# Side-chain replacements in a minibinder against a clostridial C92 amidase

## The target and its site

The target is a permuted papain-like amidase of the YaeF/Yiix C92 family from Clostridia, and the sequence shown may be a single domain of the enzyme. The site centres on its C-terminal β-strand and extends to a neighbouring strand and an acidic loop.

Target sequence: MEQENKKVVTVFLTRYHSTFSDFIYYATGRGYTHASIAIDDENEYYYSFNIKGFRKEYPKRHKRRDKKSIIYRLSVSADSYEKIVKRIQEIDQNKEKFHYSRLGVLLCLLHIPARFKNRYFCSQFVTELLQLTGEIELDKSASLYLPNELPALLERQQCLCGIVWDSV

Starting minibinder, 78 residues: QLPYESVLIAVRNVKTGRIKGVLVPALEPIMTSYVRYDDGVLVELTVDFEKGTVTPTIKSKDPDARVELTPVFKKRPQ

Binding has not been measured, and all structures and outcomes described here come from computational prediction.

In the starting complex, the binder's second strand pairs with the target's C-terminal segment. Backbone hydrogen bonds join binder Ile19 to target Ser167 and Val168, binder Gly21 to target Trp165, and binder Leu23 to target Ile163. On the flank, the binder's third strand meets target Arg73, while binder Arg36, Leu42 and Lys59 gather around target Glu42. Each round tests a replacement against the working design, the best sequence up to that point.

## The flank and nearby binder loops

When S33P is introduced into the starting design in round 1, predicted binding declines sharply. Ser33, in the binder's third strand, hydrogen-bonds to target Arg73, whereas proline makes no lasting contact. Binder Leu42 and Lys59 also lose their hold on target Glu42, although binder Arg36 now packs against it and binder Lys20 against target Val164. The position may need a small polar side chain, and proline probably distorts the strand as well. Ser33 stays.

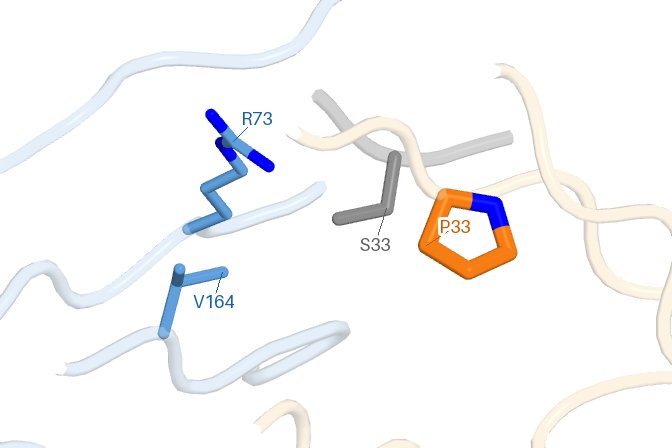
S33P is shown with target Arg73 and Val164, the old side chain in gray, the new one in orange and target residues in blue. Each close-up shows one of several predicted models, with close polar atoms joined by dashes; only those that persist from model to model count as bonds in the text.

In round 2, the predicted outcome of E44R for engagement of the target is an improvement. Neither glutamate nor arginine at this position in the binder's fourth strand keeps a contact with the target, so direct interactions do not explain the gain. Exchanging a negative charge for a positive one may suit the target's acidic loop at a distance. E44R enters the working design.

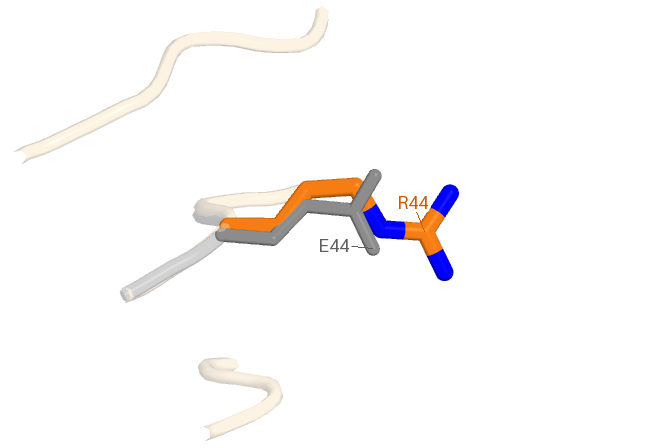
E44R is shown with no target residue near enough to draw.

Following S33Y in round 3, the target is expected to be bound far less well than by the working design. Binder Ser33 only grazes target Arg73 and Val164 in the current model, while tyrosine packs against target Arg73 and Gly162. Binder Arg36 also gains a salt bridge to target Glu42. Added contact thus need not mean a better design. Together with the proline result, this suggests that serine fits a confined space where a ring is hard to accommodate, and it is retained.

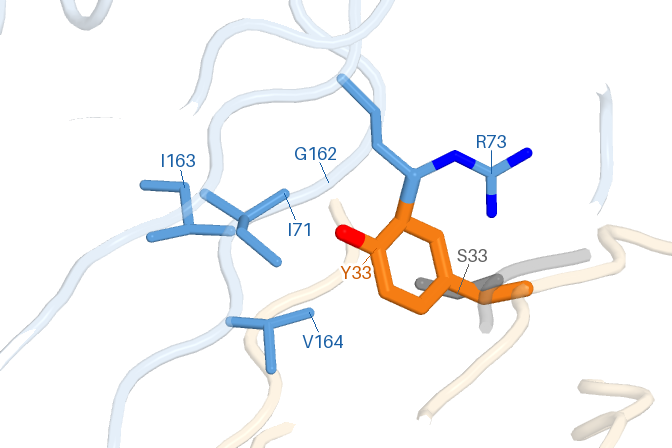
S33Y is shown with target Ile71, Arg73, Gly162, Ile163 and Val164.

Consider L42F in round 4, which tends to leave modelled binding alone. Leucine and phenylalanine both rest against target Glu42 from the binder's fourth strand. Elsewhere, binder Tyr34 gains packing with target Arg73 and binder Met31 loses it with target Cys161, changes that may offset each other. The replacement is not adopted.

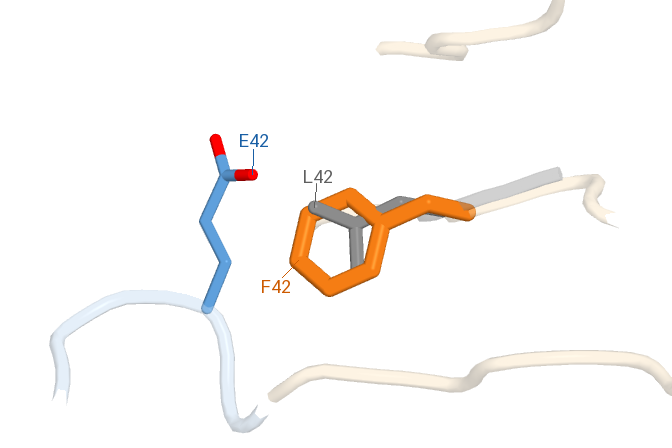
L42F is shown beside target Glu42.

When P29A is introduced in round 5, predicted binding improves. The position lies in the loop between the binder's second and third strands, and neither residue engages the target consistently. The contacts offer no explanation, though removing proline's backbone restraint may let the adjoining strands settle more favorably. The working design now carries E44R+P29A.

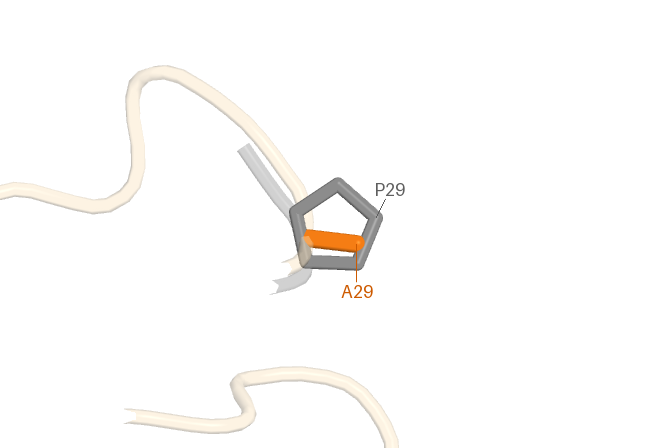
P29A is shown without target residues, as none lies close enough.

The computed outcome of D38G in round 6 is a loss of engagement. Asp38, in a binder loop, lies against target Arg61, whereas glycine merely brushes target Lys60. The replacement probably costs both packing and a negative charge suited to this basic stretch, and it may loosen the loop. Asp38 is kept.

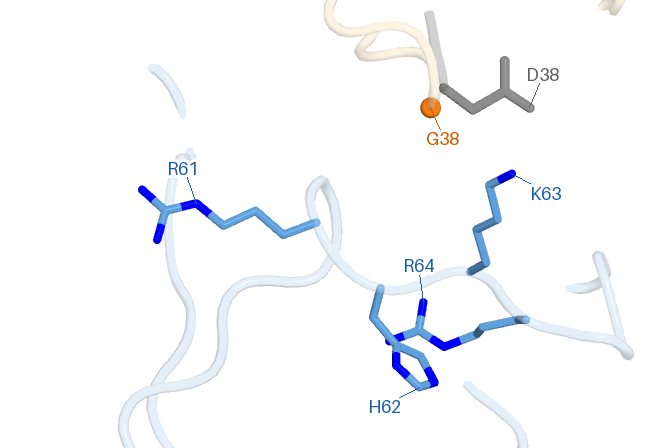
D38G is shown with target Arg61, His62, Lys63 and Arg64.

Following L42I in round 7, the target is predicted to be bound about as well as by the working design. Isoleucine packs against target Glu42, as leucine and phenylalanine do. This binder position appears to accept hydrophobic side chains of several shapes, and Leu42 remains.

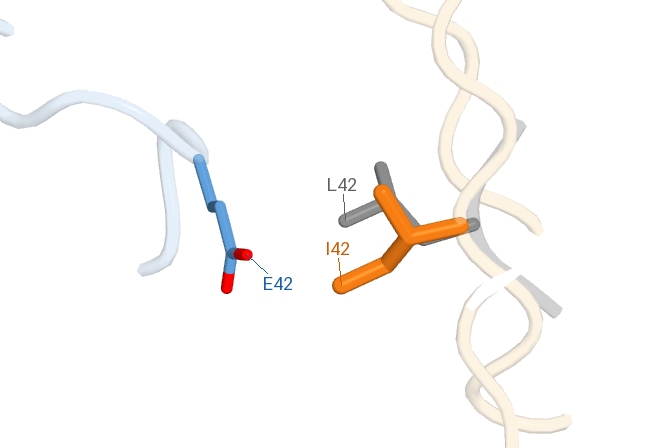
L42I is shown beside target Glu42.

Round 8 considers R36Q, which tends to worsen predicted binding. Arg36, in the binder's third strand, donates a hydrogen bond to the backbone of target Glu42. Glutamine makes only glancing contact with target Glu42, Asn43 and Lys60, and the hydrogen bond from the backbone of binder Tyr34 to target Arg73 also disappears. Arginine's reach and charge seem to suit the acidic loop despite the nearby target Lys60, and it stays.

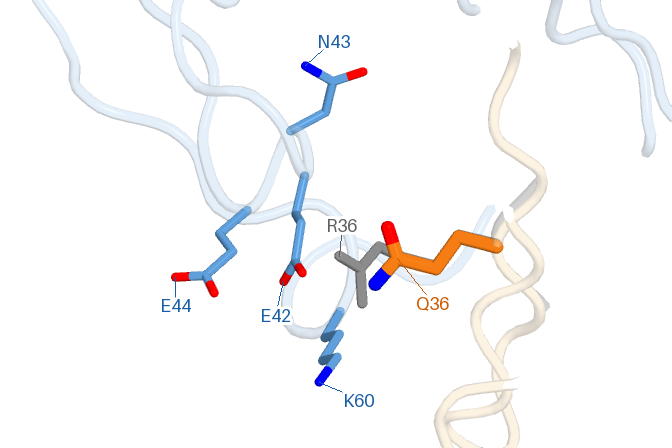
R36Q is shown with target Glu42, Asn43, Glu44 and Lys60.

## The rim of the interface

When R18E is introduced into the working design in round 9, modelled binding declines. Arg18, in the binder's second strand, only skims target Lys63, and glutamate holds no contact. An acid might seem a natural match for the basic run from target Lys63 to Arg65, but no salt bridge forms. The replacement is dropped.

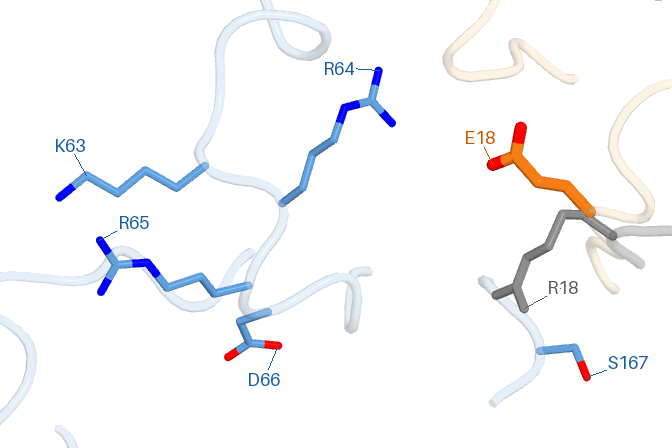
R18E is shown with target Lys63, Arg64, Arg65, Asp66 and Ser167.

In round 10, the predicted outcome of R18D is a loss. Aspartate gives up the faint contact with target Lys63 and finds no other partner. A shorter side chain therefore does not make a negative charge useful here, and binder Arg18 stays.

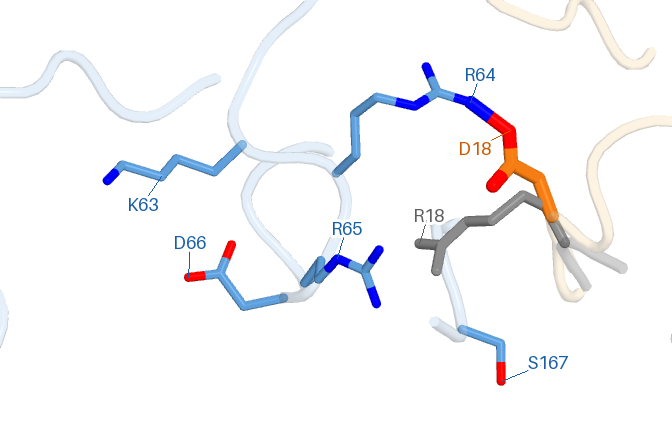
R18D is shown with target Lys63, Arg64, Arg65, Asp66 and Ser167.

Following R18W in round 11, the target is expected to be bound less well than by the working design. Tryptophan trades the light touch on target Lys63 for equally marginal contact with target Arg64 and Arg65. Since a neutral residue also loses, added negative charge cannot be the whole cause. Binder Arg18 may contribute longer-range attraction or support the binder's own sheet, but the sparse contacts leave this unresolved. It is retained.

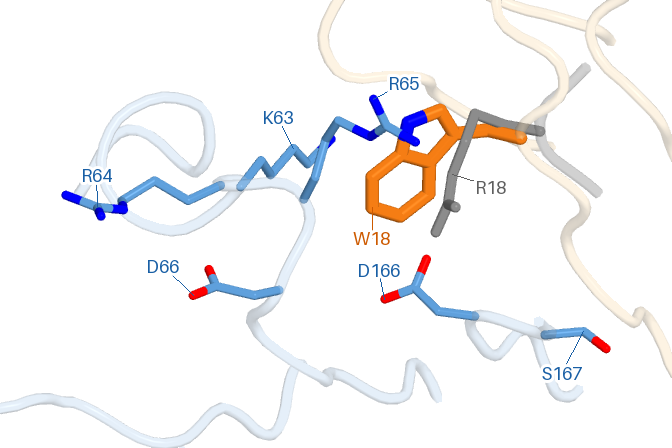
R18W is shown with target Lys63, Arg64, Arg65, Asp66, Asp166 and Ser167.

Consider E28Q in round 12, which leaves predicted binding about where it is. This binder loop position is near target Gln3, but neither the acid nor the amide makes a persistent contact in this comparison. The charge appears to matter little, and the working design keeps Glu28.

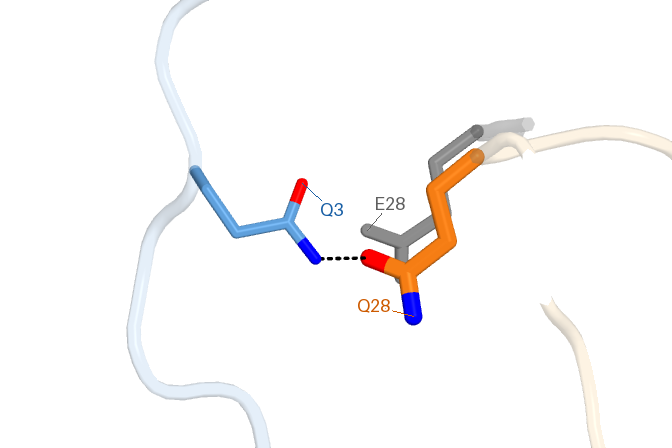
E28Q is shown near target Gln3.

When D39S is introduced in round 13, computed binding declines. Neither aspartate nor serine at this binder loop position holds a contact with the target, so no lost contact accounts for the result. Like its neighbour Asp38, binder Asp39 may supply useful negative charge near target Arg61, or it may help shape the turn. It stays in place.

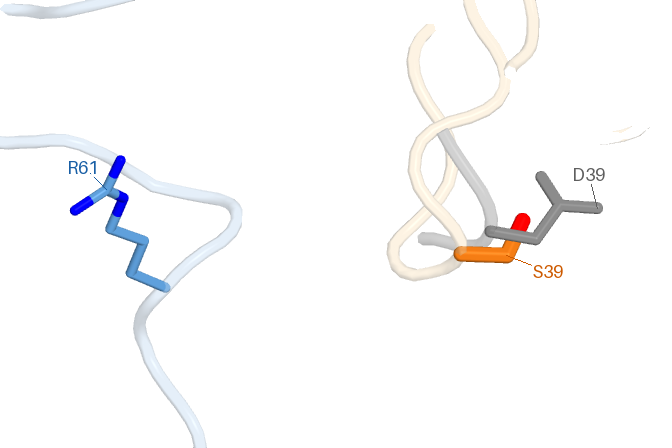
D39S is shown near target Arg61.

## Around the paired strands

The predicted outcome of K20L in round 14 is a large loss of engagement. Lys20, in the binder's second strand, forms a salt bridge with target Asp166. Leucine still lies against that aspartate but cannot balance its charge, and binder Ile19 loses its packing with target Ser167. The charge pair probably helps secure this end of the paired strands. Lys20 is kept.

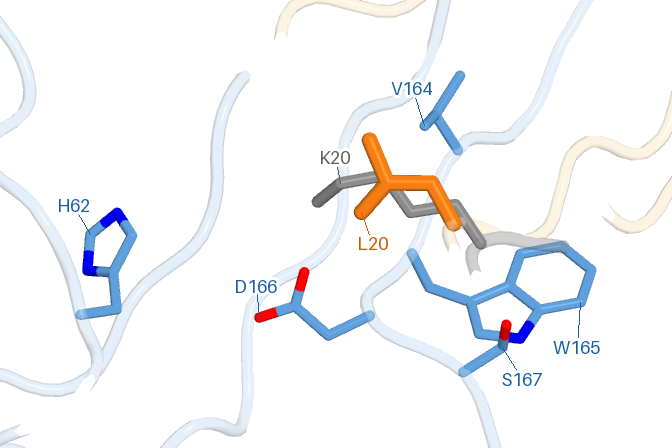
K20L is shown with target His62, Val164, Trp165, Asp166 and Ser167.

Following P25K in round 15, the target is predicted to be bound better than by the working design. Binder Pro25, at the other end of the second strand, packs against target Cys161. Lysine keeps that contact, adds packing with target Leu160 and forms a backbone-to-backbone hydrogen bond with target Cys161. Proline has no amide hydrogen to donate, so the gain plausibly comes from extending the strand pairing and may owe little to lysine's charge. P25K joins the working design.

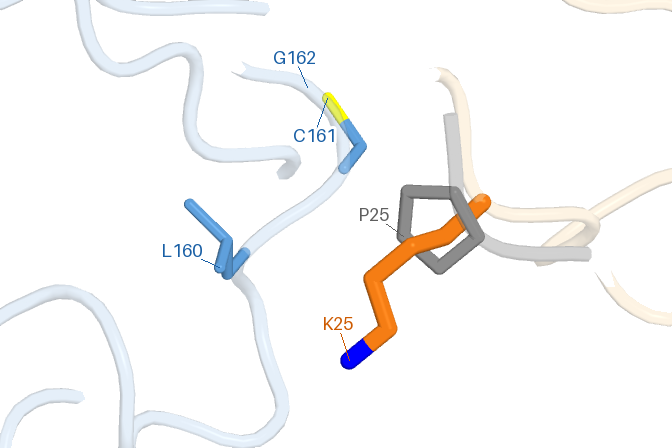
P25K is shown with target Leu160, Cys161 and Gly162.

Round 16 considers L8R, which tends to leave modelled binding unchanged. Leu8, in the binder's first strand, packs against target Trp165, while arginine scarcely reaches it. This hydrophobic contact seems to contribute little, or its loss is offset in a way the contacts do not show. The replacement is not adopted.

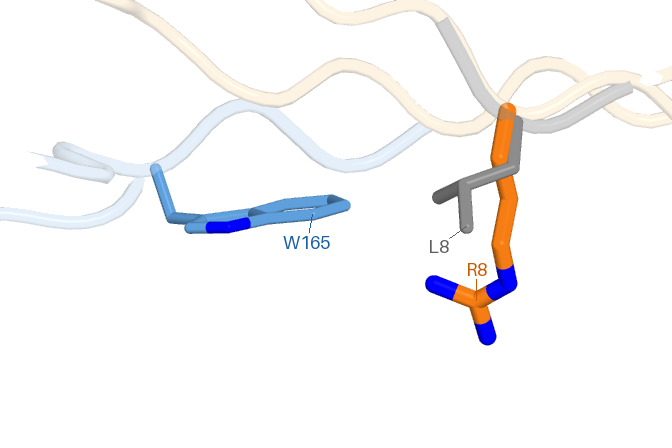
L8R is shown beside target Trp165.

## The complete interface

The best design overall carries P25K+P29A+E44R. Its predicted binding is far better than that of the starting design, and its interface is modelled with confidence.

Final sequence: QLPYESVLIAVRNVKTGRIKGVLVKALEAIMTSYVRYDDGVLVRLTVDFEKGTVTPTIKSKDPDARVELTPVFKKRPQ

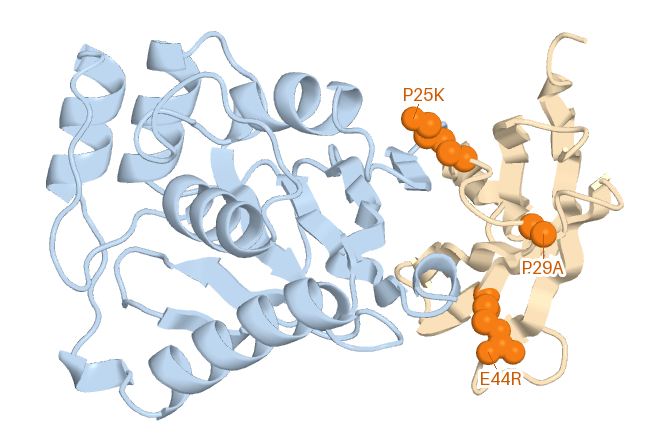
The final complex is shown with the target in pale blue, the binder in pale orange and the side chains of P25K+P29A+E44R as orange spheres.

## What this target wants from a binder

The predictions favor a binder strand that pairs with the target from Cys161 to Val168. Binder Ile19, Gly21, Leu23 and Lys25 supply the backbone hydrogen bonds, and at position 25 a residue with a free backbone amide appears preferable to proline. Binder position 20 is best served by a positive side chain facing target Asp166.

On the flank, the models favor a small polar serine at binder position 33 near target Arg73, and arginine at binder position 36 to reach the backbone of target Glu42. Leucine, isoleucine and phenylalanine serve about equally at binder position 42, and binder positions 8 and 28 tolerate the replacements tried. Binder Arg18, Ala29, Asp39 and Arg44 are preferred despite little or no direct contact, so residues outside the contact surface also deserve attention.

The largest predicted penalties come from proline or tyrosine at binder position 33 and leucine in place of binder Lys20. The predictions also favor leaving binder Arg18 and Arg36 intact and keeping the acidic binder pair Asp38 and Asp39 near target Arg61.